The target was a plasmid stabilization system protein from Deinococci.

Target sequence: MTFEVVFTREADADLEAITDTRTRAAIIRKASELETEPMAKGKPLSGSLKDYRSLRAAGQRYRTIYQVGVLEGRVTVVVIGIRQEDDKRDVYGVAGKR

Starting binder: SEIRREFERRLRNFREALLEEVKSMSPEEWRAFLRETSRQLLQFIERSPEALARAFLREFRRALREVEREGRREFRRRRRRRRGQ

The two are predicted to dock like this:
């Protein structure tokens, strides 16, 4: 089964804020993998983010936060950012506010 | 009709996703997935025009029986593989 991967306006802005071209390209390539088996490739999140999944990208530091609409055949990327515990810029803190 | 085409797409995606995920999900996870996707598809049917909803419900029930049967078959295969090792 193949899914359409789309980015919210906010996720597009997150991606544009990453100035390193190689990092941006790696994140886009990794996100395109969600066209297939998106529920096997990321990790489910909990709490206020229980309907979302997280995919590691650009090594170990970046996360792509997404939601799967199975019947719609769509993956929606909602946040792209760095995992930094105890930092206000942490990707999971940002996702919780969106 | 556009509504029938959309239902057919959703029903196809329902079958494909459930039969694909049964190969990797635990039985508990898979049944939760089946319940949630069924709920969403029934919601689409309930919002559909009454003239179409009856046929859609029959088609959904047929797909559901098929998916449940194939799911049981796959979980039996997975158990046999473990015992065969």
């Amino acid at each position: 089964m193949t899914f359409e991967v789309v980015f919210t306006r906010e996720a597009d802005a997150d991606l544009e804020a990453i100035t390193d071209t190689r990092t941006r390209a790696a994140i886009i390539r990794k996100a395109s993998e969600l066209e297939t088996e998106p529920m096997a490739k990321g990790k489910p999140l909990s709490g206020s983010l229980k309907d979302y999944r997280s995919l590691r990208a650009a090594g170990q530091r970046y996360r792509t936060i997404y939601q799967v609409g199975v019947l719609e055949g769509r993956v929606t990327v909602v946040v792209i950012g760095i995992r930094q515990e105890d930092d206000k810029r942490d990707v999971y803190g940002v996702a919780g506010k969106r | 009709s556009e509504i029938r085409r959309e239902f057919e797409r959703r029903l196809r995606n329902f079958r494909e996703a459930l039969l694909e995920e049964v190969k990797s999900m635990s039985p508990e996870e898979w049944r939760a997935f089946l319940r949630e996707t069924s709920r969403q598809l029934l919601q689409f049917i309930e919002r559909s025009p009454e003239a179409l909803a009856r046929a859609f419900l029959r088609e959904f029930r047929r797909a559901l029986r098929e998916v449940e049967r194939e799911g049981r078959r796959e979980f039996r295969r997975r158990r046999r593989r473990r015992r065969g090792q």

All structures and binding effects described here were computed, and would need confirming by experiment.

The first mutant changed the binder from V to S at position 22, in helix 1, where the valine had no lasting contact with the target. Computationally, it bound far less favorably than the starting design, which remained the working design. No reliable complex emerged. The contacts did not explain this, though serine may have weakened the helix or the binder's own packing.

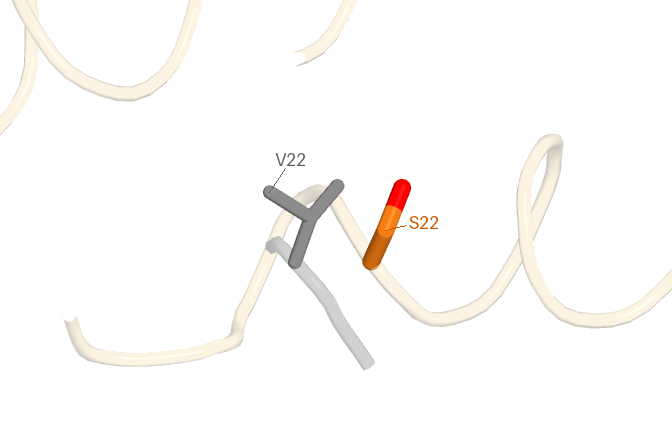
V to S at position 22, laid onto the earlier pose, with the old side chain gray and the new one orange; target residues, blue in close-ups, were too distant to draw. The close-ups each come from a single predicted structure, whose polar contacts are dashed; the text follows the consensus of the predictions, so the two can differ.

Mutant 2 combined E to G at position 20 with Q to N at position 40. E20 had hydrogen-bonded to the backbone of target M1, near the like charge of target E37, while Q40 had grazed target L71. Predicted binding deteriorated sharply, leaving no dependable pose. Losing the hydrogen bond and putting flexible glycine in a helix may have outweighed any relief from repulsion.

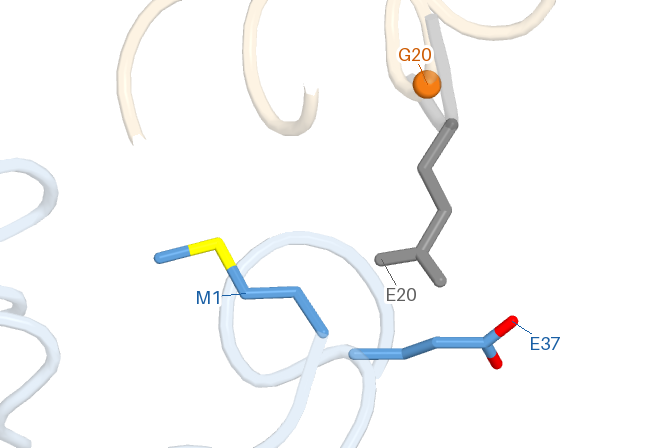
E to G at position 20, with target M1 and E37.

Mutant 3 carried E to T at position 21 and A to R at position 55. E21 had rested against target M39, and A55, in helix 3, had made no steady target contact. Modelled binding was stronger, and this became the working design. T21 only brushed target M39, and R55 stayed off the interface. Removing a charge beside a nonpolar methionine may have helped, but neither replacement was tested alone.

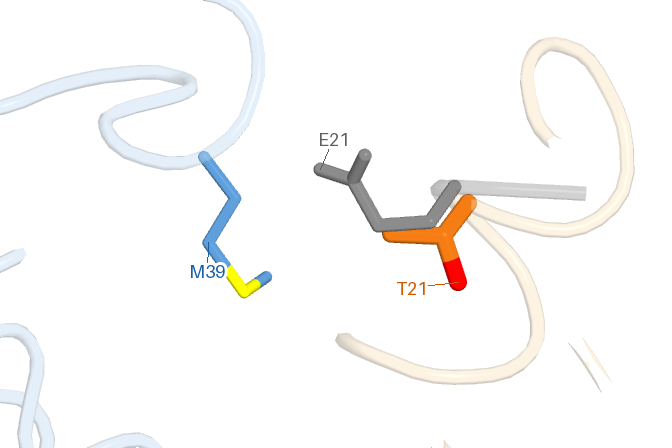
E to T at position 21, with target M39.

Mutant 4 changed N to F at position 13, E to I at position 16, E to Y at position 20 and L to Q at position 41. N13 had contacted target M1 and L71 and hydrogen-bonded to the latter's backbone. E16 had touched target M1, E20 had lain near target E37, and L41 had leaned on target L71. The mutant was computed to bind much less favorably than the working design and could not be placed with confidence. Phenylalanine cannot make asparagine's side-chain hydrogen bond, and glutamine is a poor partner for leucine, so either could have contributed.

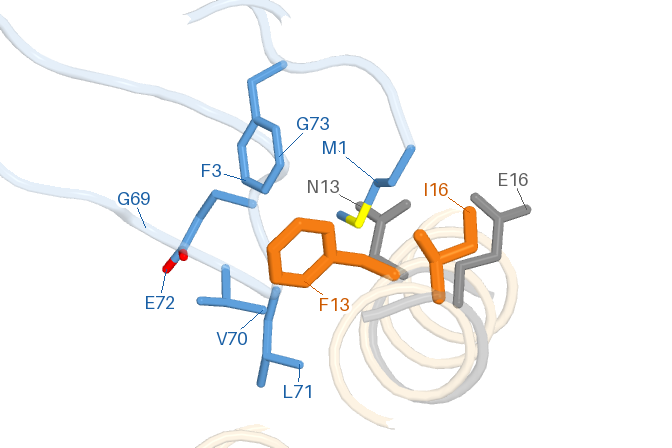
N to F at position 13 and E to I at position 16, laid onto the earlier pose, with target M1, F3 and G69 through G73.

Mutant 5 changed R to H at position 9, R to Y at position 10, E to I at position 20 and F to N at position 33. R9 had lain against target E72 and hydrogen-bonded to its backbone, while R10 had formed a salt bridge with that glutamate and touched target L71. E20 had been near target E37, and F33 had covered target M39 and V70. Predicted binding deteriorated greatly, with no trustworthy complex. Losing charge pairing and nonpolar cover together was a plausible cause.

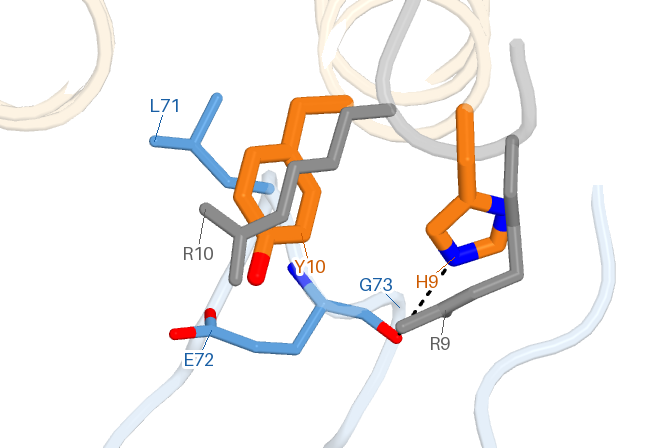
R to Y at position 10 and R to H at position 9, with target L71, E72 and G73.

Mutant 6 paired E to V at position 16, which had touched target M1, with F to V at position 33, which had touched target M39 and V70. Expected binding was about the same, and neither replacement was kept. V16 still met target M1, while V33 retained only target M39. Binder M25 now reached target M39, and binder E20 contacted and hydrogen-bonded to target M1, away from target E37. These gains may have offset the smaller side chain.

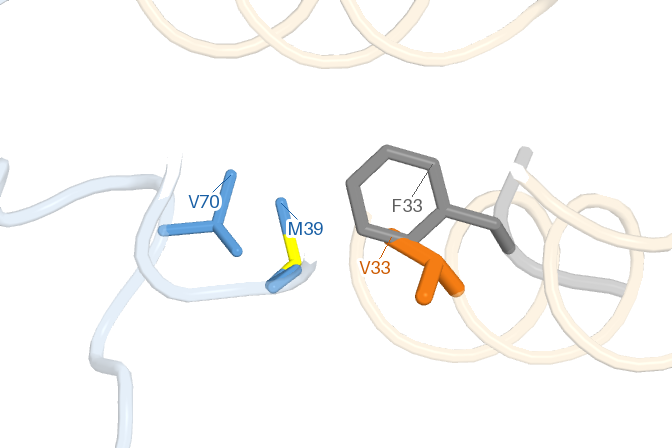
F to V at position 33, with target M39 and V70.

Mutant 7 changed A to L at position 17, where alanine had lightly touched target M1 and V70. Computationally, it bound far less favorably than the working design. No convincing pose was found, probably because this gap had too little room for leucine.

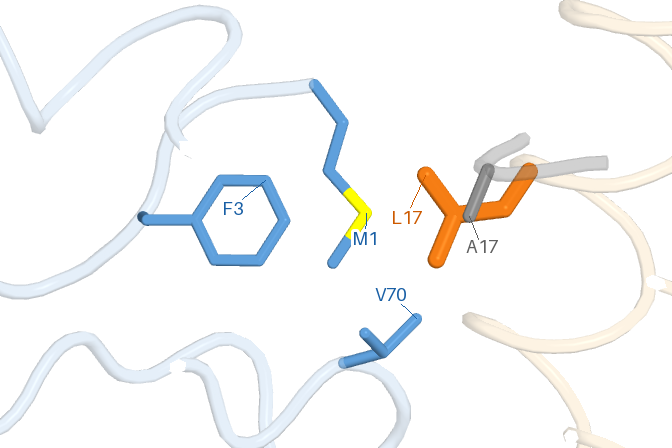
A to L at position 17, with target M1, F3 and V70.

Mutant 8 carried R to Q at position 9 and E to A at position 20. R9 had held target E72 through packing and a backbone hydrogen bond, and E20 had sat near target E37. Modelled binding deteriorated. Q9 scarcely reached target E72, and A20 had no stable contact. Removing the repulsion apparently did not make up for the looser hold.

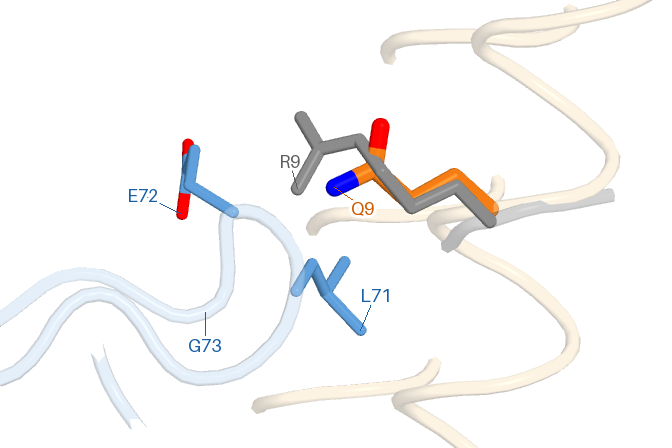
R to Q at position 9, with target L71, E72 and G73.

Mutant 9 changed R to F at position 10 and Q to K at position 40. R10 had contacted target L71 and paired with target E72, while Q40 had skimmed target L71. Predicted binding was much weaker, and the complex was uncertain. The lost salt bridge, the rigid ring or the added lysine charge could each have played a part.

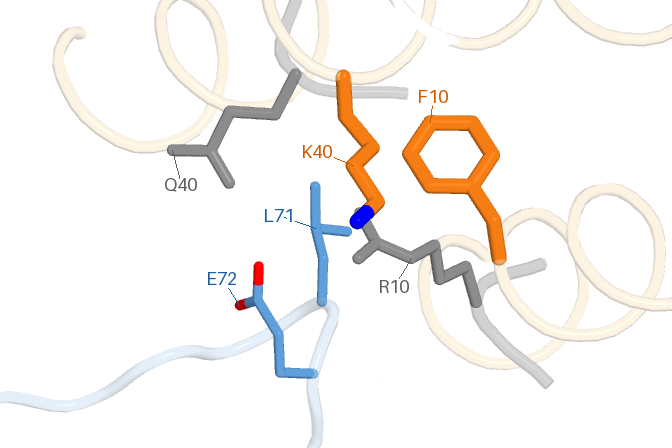
R to F at position 10 and Q to K at position 40, with target L71 and E72.

Mutant 10 changed R to F at position 9, R to L at position 10, F to M at position 33 and Q to N at position 40. Between them, the arginines had engaged target L71 and E72. F33 had covered target M39 and V70, and Q40 had grazed target L71. In the calculations it bound comparably to the working design, which was retained. All four new residues preserved the old packing, though the hydrogen bond and salt bridge to target E72 were gone. Binder E20 gained a hydrogen bond to target M1, T21 settled against target M39, and T37 reached target L71. The polar links to target E72 thus seemed dispensable when other contacts compensated.

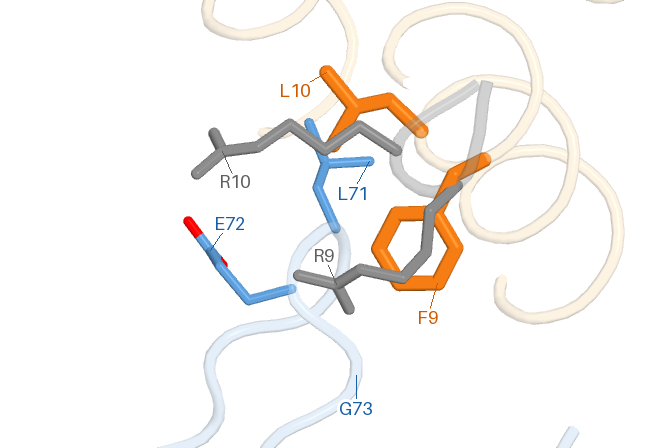
R to F at position 9 and R to L at position 10, with target L71, E72 and G73.

Mutant 11 combined T to W at position 21 with F to W at position 33. T21 had brushed target M39, and F33 had lain against target M39 and V70. Computed binding deteriorated severely, without a reliable pose. Two tryptophans probably overcrowded the space around that methionine.

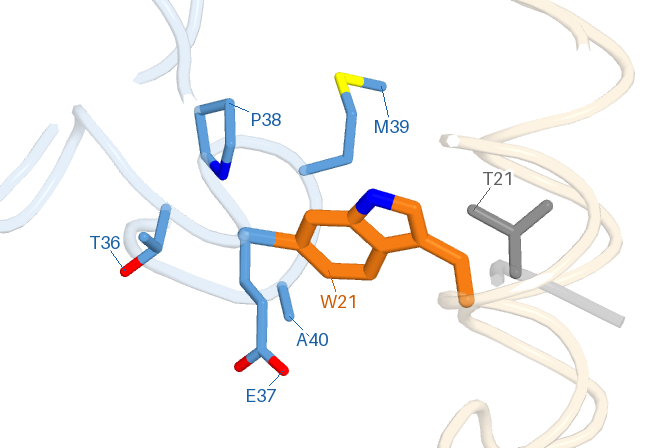
T to W at position 21, with target T36 through A40.

Mutant 12 changed L to A at position 34, a helix 2 residue with no persistent target contact. Predicted binding was stronger, and the replacement joined the working design. A34 also stayed off the target, but binder T37 shifted from target V70 to L71. The effect seemed indirect, perhaps a small resettling of helix 2.

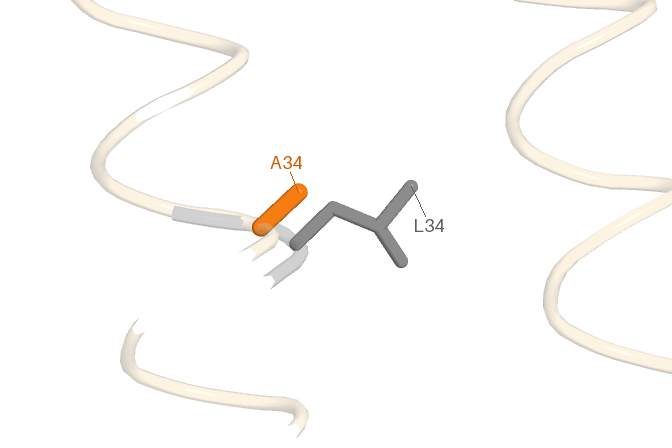
L to A at position 34, with no target residue near enough to draw.

Mutant 13 carried T to L at position 37 and L to A at position 64. T37 had contacted target L71, whereas L64, in helix 3, had no steady target partner. Computationally, it bound far less favorably than the working design and lacked a well-defined pose. Leucine may have crowded the interface, or alanine may have loosened the binder's fold.

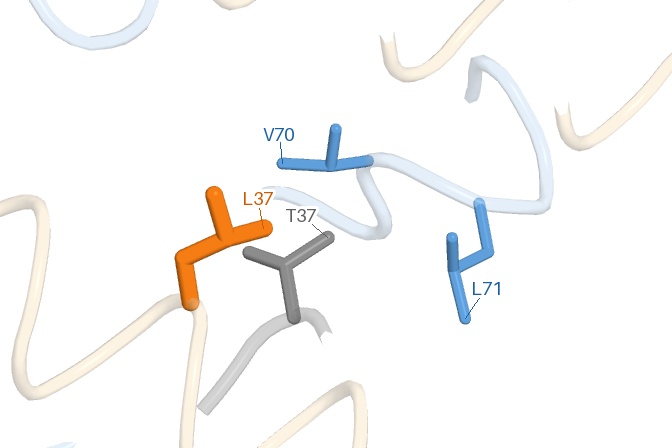
T to L at position 37, with target V70 and L71.

Mutant 14 changed only L to Q at position 41, where leucine had rested on target L71. Modelled binding deteriorated steeply, and no credible complex remained. A polar amide likely suited this hydrophobic contact poorly, which may also have contributed to the result for mutant 4.

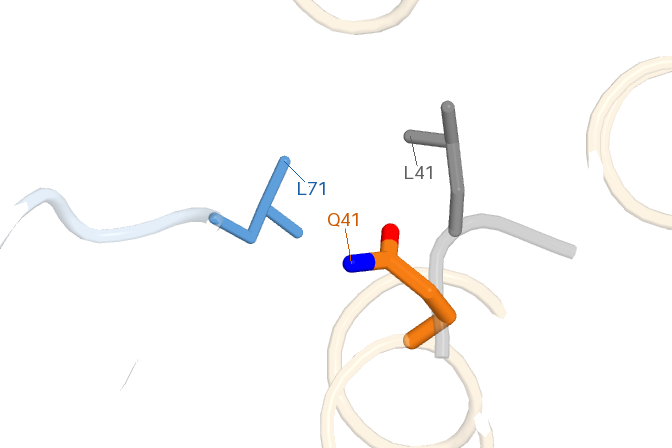
L to Q at position 41, with target L71.

Mutant 15 changed R to N at position 9, where arginine had lain along target E72 and hydrogen-bonded to its backbone. Expected binding was far weaker. N9 lost that partner and merely grazed target L71, while binder T37 slipped from target L71 back to V70. Asparagine was probably too short to reach the glutamate, and had no charge to attract it.

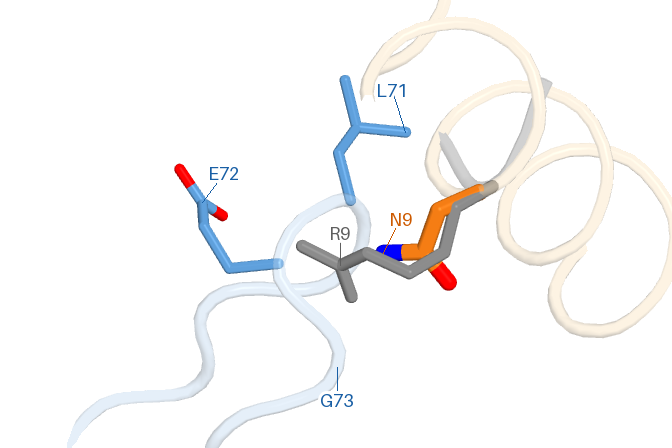
R to N at position 9, with target L71, E72 and G73.

Mutant 16 changed R to K at position 9, A to G at position 17, E to D at position 36 and L to M at position 41. R9 had held target E72, A17 had lightly touched target M1 and V70, E36 had lacked a steady contact, and L41 had met target L71. The mutant was computed to bind more favorably than the working design and replaced it. K9 only brushed target L71 and E72, without the hydrogen bond. G17 kept the light contacts, D36 stayed off the target, and M41 lay against target L71. The contacts did not explain the gain, though a smaller residue at 17 and a flexible one at 41 may have eased the fit.

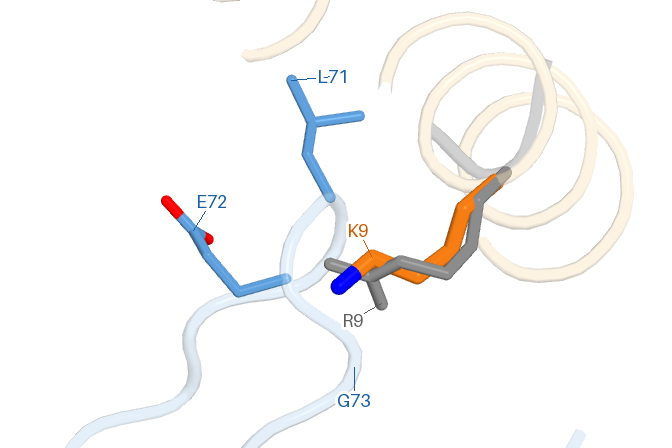
R to K at position 9, with target L71, E72 and G73.

Mutant 16 was the best design overall, with a confidently modelled interface and far better predicted binding than the start. Alongside its own four replacements, it inherited T21, A34 and R55.

Final binder: SEIRREFEKRLRNFREGLLETVKSMSPEEWRAFARDTSRQMLQFIERSPEALARRFLREFRRALREVEREGRREFRRRRRRRRGQ

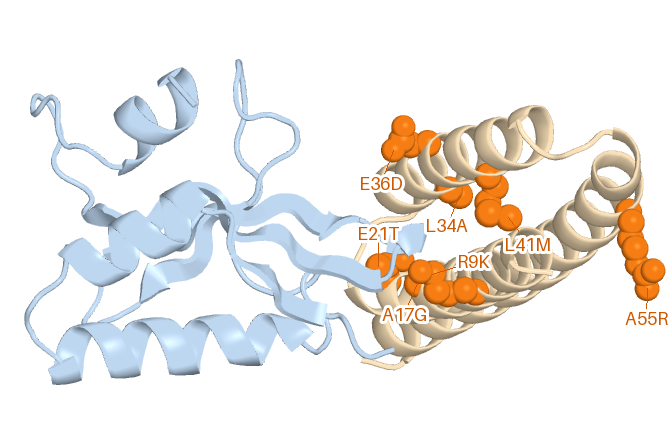
The final complex, with the target pale blue, the binder pale orange and side chains that differ from the start as orange spheres.

The predictions favored a binder that surrounded target L71 with R10, N13 and F14 from helix 1 and T37 and M41 from helix 2. Position 41 suited nonpolar leucine or methionine, and the amide of N13 supplied a hydrogen bond to the target backbone. Target M39 and V70 were covered by a hydrophobic residue at binder position 33, with a small threonine at 21 beside that methionine. Phenylalanine was retained at 33, although methionine and valine were tolerated in combination. Target M1 was met by binder N13, E16 and E20. Every mutant that replaced E20 fared worse despite the nearby target E37, though none changed it alone.

Near target E72, the predictions favored long, positive side chains at binder positions 9 and 10, although phenylalanine and leucine there held level in one combination. Position 17 was best kept as small as alanine or glycine, and alanine was preferred to leucine at 34, outside the interface. The clearest things to avoid, each tested alone, were asparagine at 9, leucine at 17, serine at 22 and glutamine at 41. Paired tryptophans at 21 and 33 were also strongly disfavored.